Interviewer: The target is a Tim8-like subunit of the mitochondrial inner membrane import translocase, from Tenebrionidae: MSEENSVKQLQDILVAEREIAEIAEQIHEFNELCWDKCVYNVGKKLDSKTETCLTNCVNRFIDVSFLITNRFAQLLEKRINNV

The starting design is an 85-residue minibinder: HISFAELLALLPLVVSAMREAGASPEAIKRMLEILIEIMEEVEEEYEEEYEELDEDDPDREAGLDAVRRHARTFMRVARALIAEQ

Modelled complex:
């Protein structure tokens, strides 16, 4: 009985670790995209143009995270309520 | 409010809850496919908005890339769960 709860807790931890890994992969992939788009002078110090480009790229990522999540929730509620 | 990270984390929790309720693997796959369809609609909606920006607007390509990355990550997680059913 208590062993079943321990197995469930371990399973929940493994699922959470998998999702954390997916999020970390998304962050790494997006950081590489922003870097590739904005940084073209390898070996040079980052200038203000490059910092502005990186800042814009990251800010769009953050903005989209909120927009997509909120819209997904709205459309999901619409599907549920149209049953 | 939930974050995108919390949204991704809900996918395996929904699967787990459906299994506990006795849902068949096919019912779980169907639910995940519906969630993918919803994300495809969200992706398409925002792609259209960003594509309407001027070609030289810095938000256009950055926004398109961001939308596509979020949708790709969500669908990758959902499709992995489908394959496990």
């Amino acid at each position: 009985m208590s062993e079943e709860n321990s197995v469930k807790q371990l399973q929940d931890i493994l699922v959470a670790e998998r999702e954390i890994a997916e999020i970390a992969e998304q962050i790494h992939e997006f950081n590489e995209l922003c870097w590739d788009k904005c940084v073209y002078n390898v070996g040079k110090k980052l200038d203000s143009k490059t910092e502005t480009c990186l800042t814009n790229c990251v800010n769009r990522f953050i903005d989209v995270s909120f927009l997509i999540t909120n819209r997904f929730a709205q459309l999901l509620e619409k599907r549920i309520n149209n049953v | 409010h939930i974050s995108f990270a919390e949204l991704l984390a809900l996918l395996p929790l929904v699967v787990s809850a459906m299994r506990e309720a006795g849902a068949s693997p096919e019912a779980i796959k169907r639910m995940l496919e519906i969630l993918i369809e919803i994300m495809e609609e969200v992706e398409e909606e925002y792609e259209e908005e960003y594509e309407e920006l001027d070609e030289d607007d810095p938000d256009r390509e950055a926004g398109l890339d961001a939308v596509r990355r979020h949708a790709r990550t969500f669908m990758r997680v959902a499709r992995a769960l489908i394959a496990e059913q």

How does it sit?

Designer: All structures and binding effects here are evaluated computationally, not measured. Binder helix 1 lies against target Glu19, Ile23 and Thr69. Helix 2 covers a hydrophobic patch around target Ile68 and Phe72, with acids pairing with target Arg71 and Arg79. Helix 3 runs past target Phe30, Lys37 and Val64. Each mutant is built on, and compared with, the best design so far.

Interviewer: What does Ser3→Thr + Ala62→Asp do to affinity?

Designer: It leaves predicted affinity about the same, so neither is kept. Position 3 only grazes target Thr69 either way. In helix 3, Asp62 stays against target Arg60 and adds a salt bridge to target Lys37, but contacts with target Glu29 and Phe30 lapse, perhaps offsetting it.

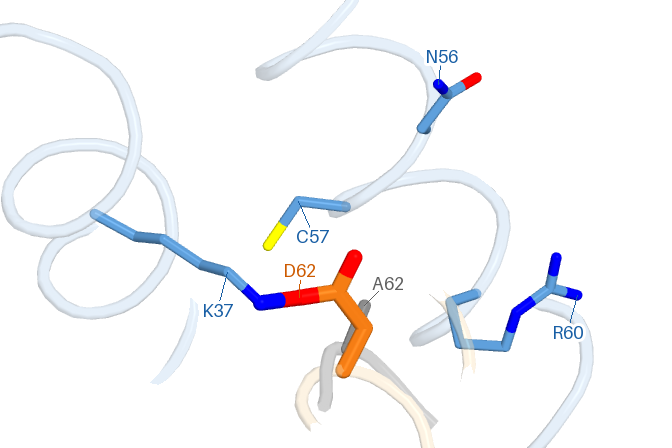
Ala62→Asp near target Lys37 and Arg60, with the old side chain gray, the new orange and target residues blue. Each close-up shows one of several predicted models, with close polar atoms joined by dashes; some don't hold up in repeat predictions, and the text doesn't count them.

Interviewer: Would you expect Glu20→Asp + Leu35→Met to destabilise the complex?

Designer: No, stability likely stays about the same, and the starting design stands. Position 20 hardly reaches the target with either acid, and in helix 2 methionine rests on target Phe72 as leucine does.

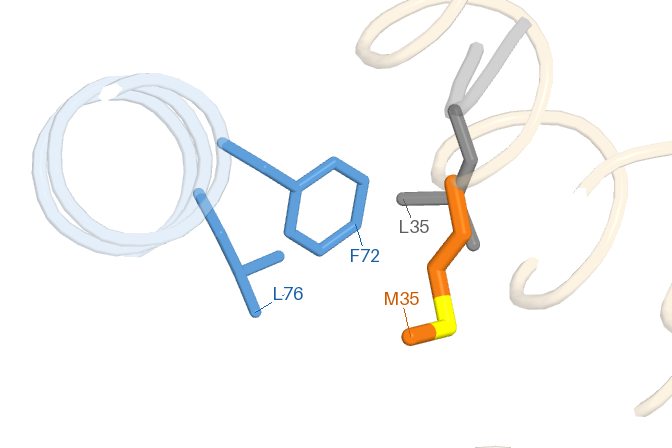
Leu35→Met beside target Phe72 and Leu76.

Interviewer: Does Met31→Val + Tyr46→Phe + Ala62→Asp + Arg69→Leu make the binder stick better?

Designer: Yes, predicted binding improves, and all four carry forward. In helix 3, Leu69 gives up arginine's salt bridge to target Glu29 but adds target Leu33 to its packing, while Asp62 pairs with target Lys37. In helix 2, Phe46 gains target Ile68, and position 31 has no steady contact. Better hydrophobic packing may be responsible, but no substitution is isolated.

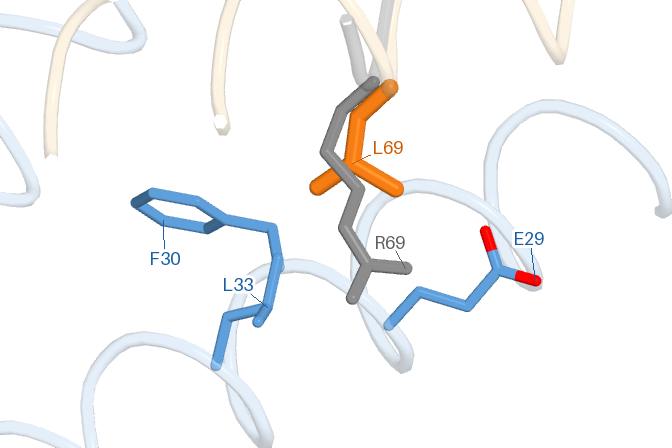
Arg69→Leu among target Glu29, Phe30 and Leu33.

Interviewer: Does Pro12→Gly + Glu84→Asp leave binding unchanged?

Designer: No, predicted binding goes up, and both are kept. In helix 1, the proline lies against target Val15 and Glu19; glycine instead makes a backbone hydrogen bond to that glutamate, using an amide hydrogen that proline lacks. Binder Ser16 also gains a hydrogen bond to target Asp12. Asp84, late in helix 3, preserves the salt bridge to target Arg18.

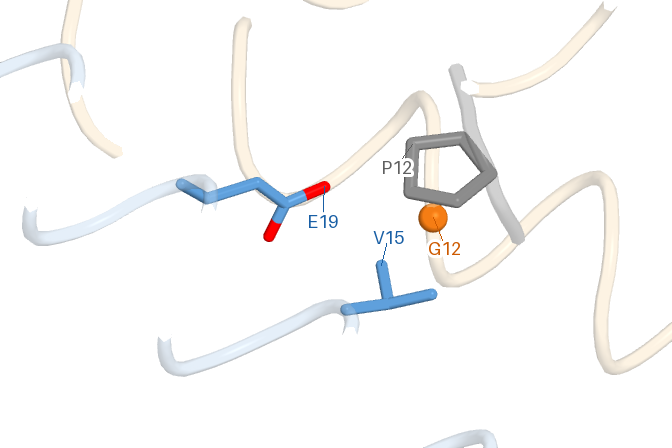
Pro12→Gly next to target Val15 and Glu19.

Interviewer: How does Ser16→Phe + Ile38→Leu affect affinity?

Designer: It reduces predicted affinity, so both are dropped. Phe16 leans on target Lys8 but cannot make serine's hydrogen bond to target Asp12. Leu38 touches the same helix 2 partners as isoleucine, yet neighbouring binder Glu37 loses its salt bridge to target Arg79. Either polar loss could matter.

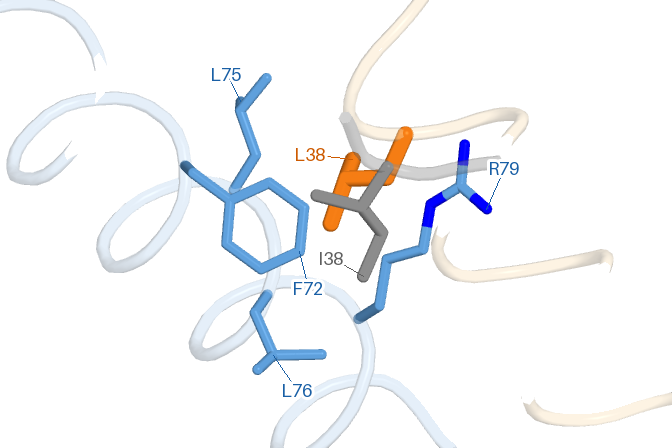
Ile38→Leu against target Phe72, Leu75, Leu76 and Arg79.

Interviewer: Would Arg19→Lys + Phe46→Tyr + Leu69→Arg + Asp84→Arg destabilise the complex?

Designer: Yes, it is likely destabilised severely, and the mutant is discarded. Arg69 pairs with target Glu29 but abandons leucine's packing on target Gln26, Phe30 and Phe61. Arg84 leaves target Arg18, which it would repel, and joins Lys19 in pairing with target Asp12. Tyr46 keeps the same neighbours. The new salt bridges apparently cannot cover the losses, which include helix 1 hydrogen bonds.

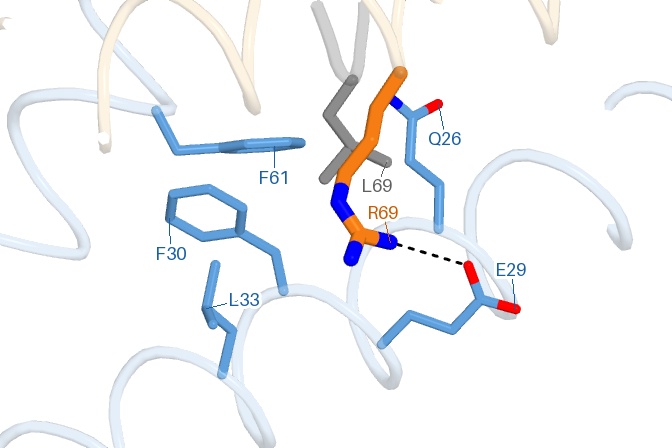
Leu69→Arg near target Gln26, Glu29, Phe30 and Phe61.

Interviewer: Does Leu7→Val + Glu45→Asp + Phe46→Tyr + Asp65→Val give a tighter binder?

Designer: No, modelled binding is worse, and none is kept. Val65, in helix 3, has no charge to maintain the salt bridge to target Lys37, one plausible cause. Val7 still meets target Thr69 and Phe72 from helix 1, Asp45 still pairs with target Arg71, and Tyr46 adds a hydrogen bond to the backbone of target Leu67.

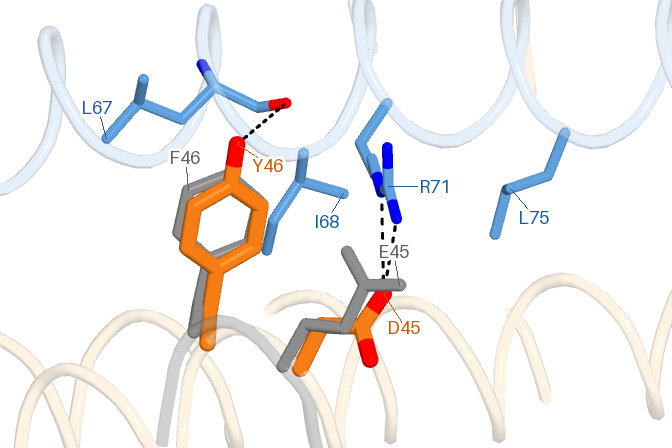
Phe46→Tyr and Glu45→Asp beside target Leu67, Ile68 and Arg71.

Interviewer: Is binding unchanged with Leu69→Ser + Asp84→Glu?

Designer: Yes, essentially unchanged in the prediction, so neither is adopted. Ser69 covers less surface but hydrogen-bonds to target Gln26 and still touches target Phe30, which binder Asp65 and Ala66 now reach too. Glu84 holds target Arg18. Leucine thus seems dispensable, as do the hydrogen bonds from binder Gly12 and Ser16, both lost here.

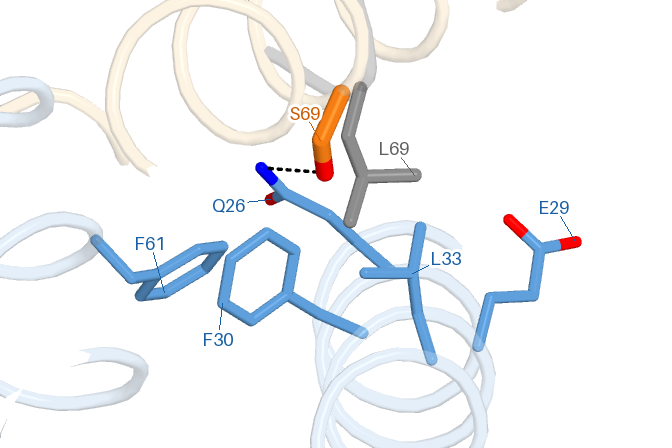
Leu69→Ser near target Gln26 and Phe30.

Interviewer: What happens to affinity with Asp65→Glu + Phe74→Met?

Designer: It is predicted to fall, and both are left behind. Glu65 keeps the charge but lies against target Leu33 instead of pairing with target Lys37, suggesting that length matters too. Met74 still touches target Phe72 from helix 3, though losing the aromatic ring may also cost something.

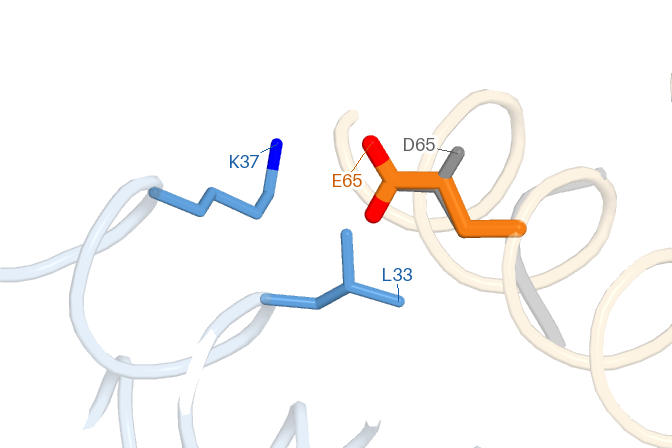
Asp65→Glu by target Leu33 and Lys37.

Interviewer: Would you expect Leu7→Pro + Val77→Tyr to destabilise the complex?

Designer: Yes, it is likely destabilised, so neither stays. In helix 3, Tyr77 retains valine's contacts and adds target Arg18 and a hydrogen bond to the backbone of target Val15. Pro7 keeps leucine's partners, but proline may distort helix 1, and binder Ile2, Phe4 and Gly12 all lose contacts.

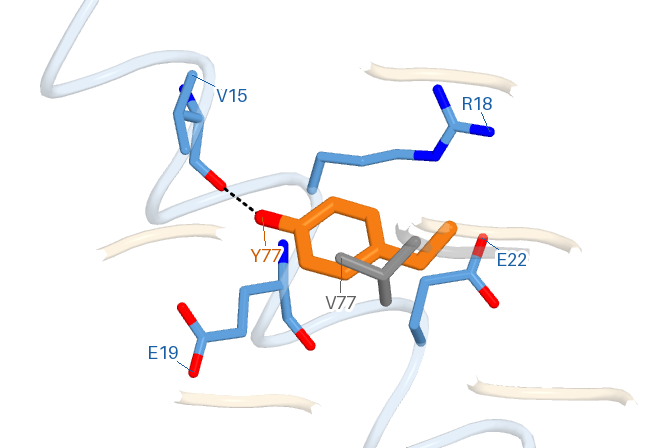
Val77→Tyr among target Val15, Arg18, Glu19 and Glu22.

Interviewer: Does Phe4→Leu + Ala80→Val help the binder stick?

Designer: No, predicted binding is far worse, and both are rejected. Early in helix 1, phenylalanine rests on target Gln26, which leucine merely brushes. In helix 3, alanine fits against target Arg18, whereas valine finds no steady contact. One side chain may be too small and the other too bulky, but their effects are not separated.

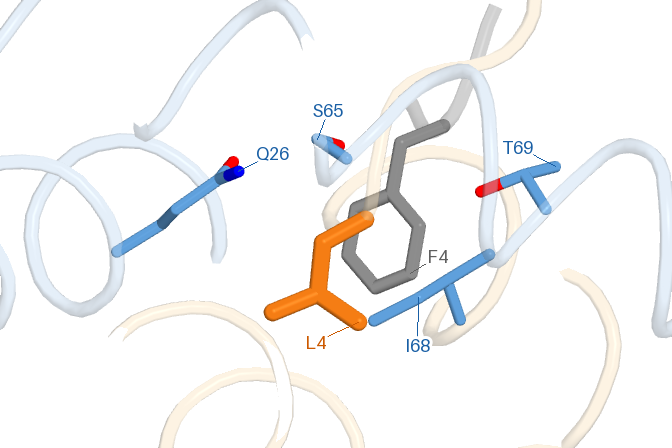
Phe4→Leu near target Gln26, Ser65, Ile68 and Thr69.

Interviewer: Does Gly63→Ile + Val67→Leu leave binding unchanged?

Designer: Yes, the prediction hardly moves, and they are not retained. In helix 3, Ile63 settles against target Arg60 and Val64, which glycine only skims, and Leu67 keeps target Ile68. However, binder Phe46 and Tyr50 lose hydrophobic contacts, so the extra bulk may simply displace existing packing.

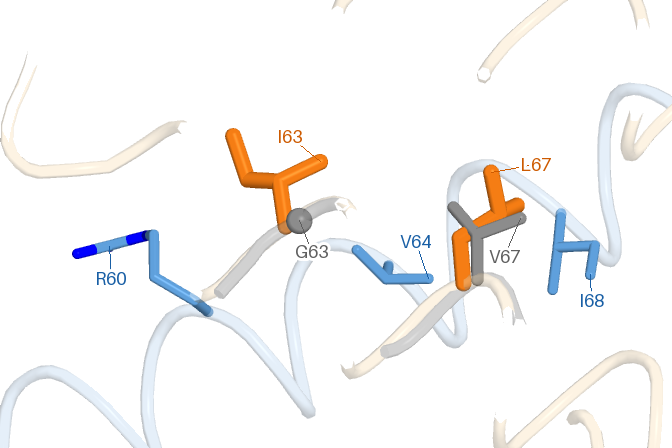
Gly63→Ile and Val67→Leu facing target Arg60, Val64 and Ile68.

Interviewer: What does Leu7→Phe + Asp84→Ala do to affinity?

Designer: It lowers predicted affinity, so both go. Ala84 cannot form the salt bridge to target Arg18 and loses steady contact altogether, a plausible cost. Phe7 reaches the same target Thr69 and Phe72 as leucine, gaining no partner for its size.

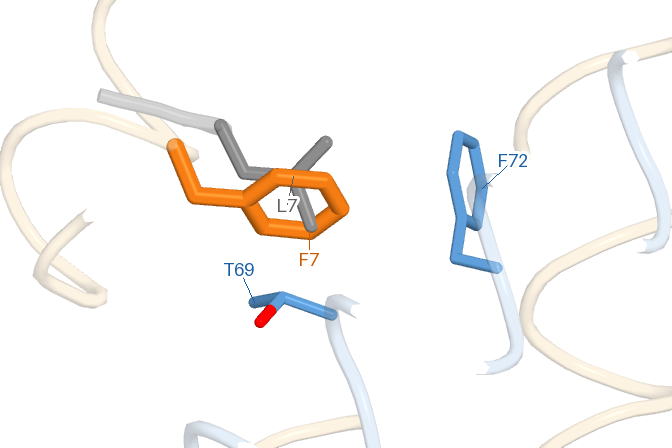
Leu7→Phe against target Thr69 and Phe72.

Interviewer: Would Leu8→Ile + Pro58→Gln destabilise the complex?

Designer: No, it is likely stabilised, and both carry forward. In helix 1, Ile8 adds target Glu19 to leucine's contact with target Ile23. Binder Phe4 also reaches that isoleucine and regains a backbone hydrogen bond to target Thr69, suggesting a better-seated helix. Position 58, in helix 3, has no steady contact either way, though an indirect effect is possible.

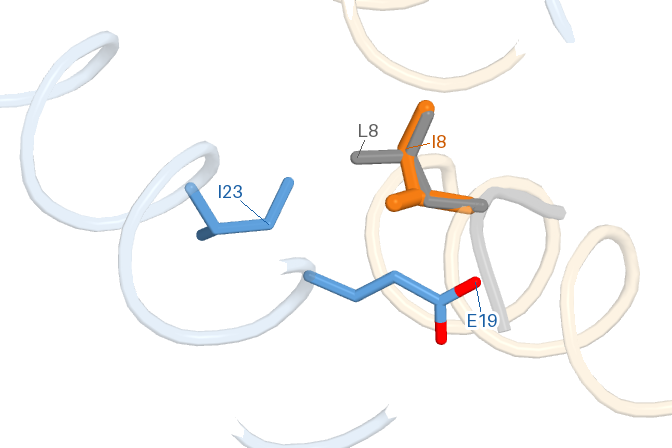
Leu8→Ile beside target Glu19 and Ile23.

Interviewer: Does Arg19→His + Arg76→Asn make it stick better?

Designer: No, modelled binding stays roughly where it was, and neither is kept. His19 loses the salt bridge to target Asp12. In helix 3, Asn76 trades bridges to target Glu22 and Glu29 for a hydrogen bond to the former. New contacts from binder Ser16 and Glu20 to target Lys8 may compensate.

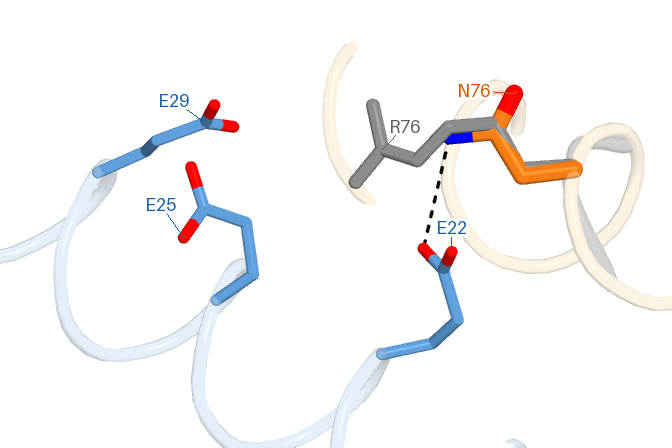
Arg76→Asn near target Glu22, Glu25 and Glu29.

Interviewer: Is binding unchanged by Glu41→Gln + Phe46→Leu?

Designer: Yes, predicted binding is about level, so the best design so far stands. In helix 2, Gln41 rests on target Leu75, which glutamate only grazes. Leu46 keeps target Leu67 and Ile68 but releases target Arg71, which binder Glu49 picks up. An aromatic ring appears optional here.

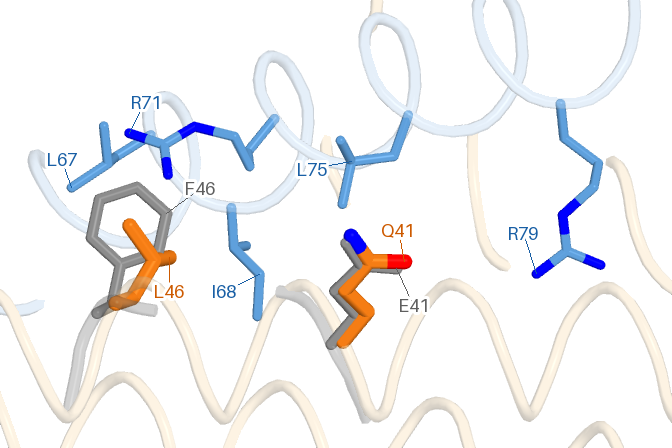
Phe46→Leu and Glu41→Gln along target Leu67, Ile68, Arg71 and Leu75.

Interviewer: How does Val67→Met + Val77→Ile affect affinity?

Designer: It reduces predicted affinity, and neither is adopted. Met67 keeps target Ile68, and Ile77 keeps target Glu19 and Glu22, so their own contacts do not explain it. Binder Phe4 and Ala5 both lose target Ile23, perhaps because the added bulk shifts helix 1.

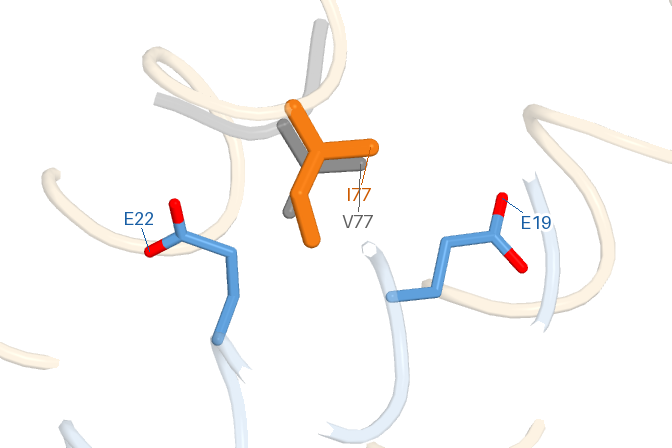
Val77→Ile against target Glu19 and Glu22.

Interviewer: Which design comes out best overall?

Designer: The one carrying Leu8→Ile + Pro12→Gly + Met31→Val + Tyr46→Phe + Pro58→Gln + Ala62→Asp + Arg69→Leu + Glu84→Asp. It is predicted to bind far better than the start, with a confidently modelled interface: HISFAELIALLGLVVSAMREAGASPEAIKRVLEILIEIMEEVEEEFEEEYEELDEDDQDREDGLDAVRLHARTFMRVARALIADQ

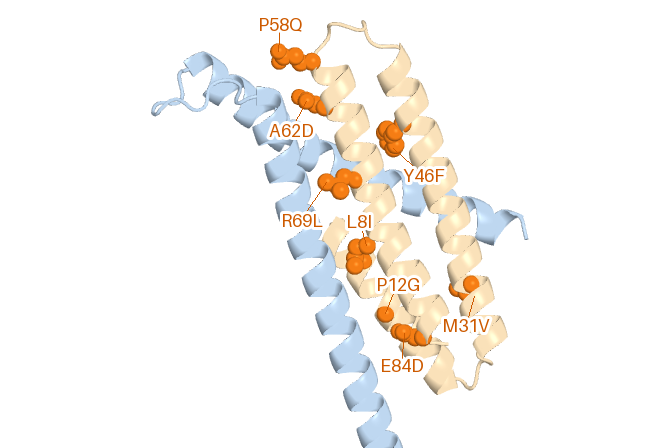
The whole final complex, with the target pale blue, the binder pale orange and side chains that differ from the start as orange spheres.

Interviewer: What does this target want from a binder?

Designer: The predictions favor hydrophobic cover for target Ile68 and Phe72, supplied by binder Leu7, Ile38, Met39, Val42 and Phe74, with phenylalanine or leucine at 46. Around target Ile23 and Gln26, they favor binder Phe4 and Ile8, with Gly12 nearby. Binder position 69 accepts leucine or serine against target Phe30. Acids suit the basic edges: binder Asp62 and Asp65 for target Lys37, and aspartate or glutamate at 84 for target Arg18.

Since substitutions always come in groups, the warnings are tentative. The predictions argue against replacing binder Leu7 or Asp65, shrinking Phe4, enlarging Val77 or Ala80, removing the acid at 84, and restoring tyrosine at 46 or arginine at 69.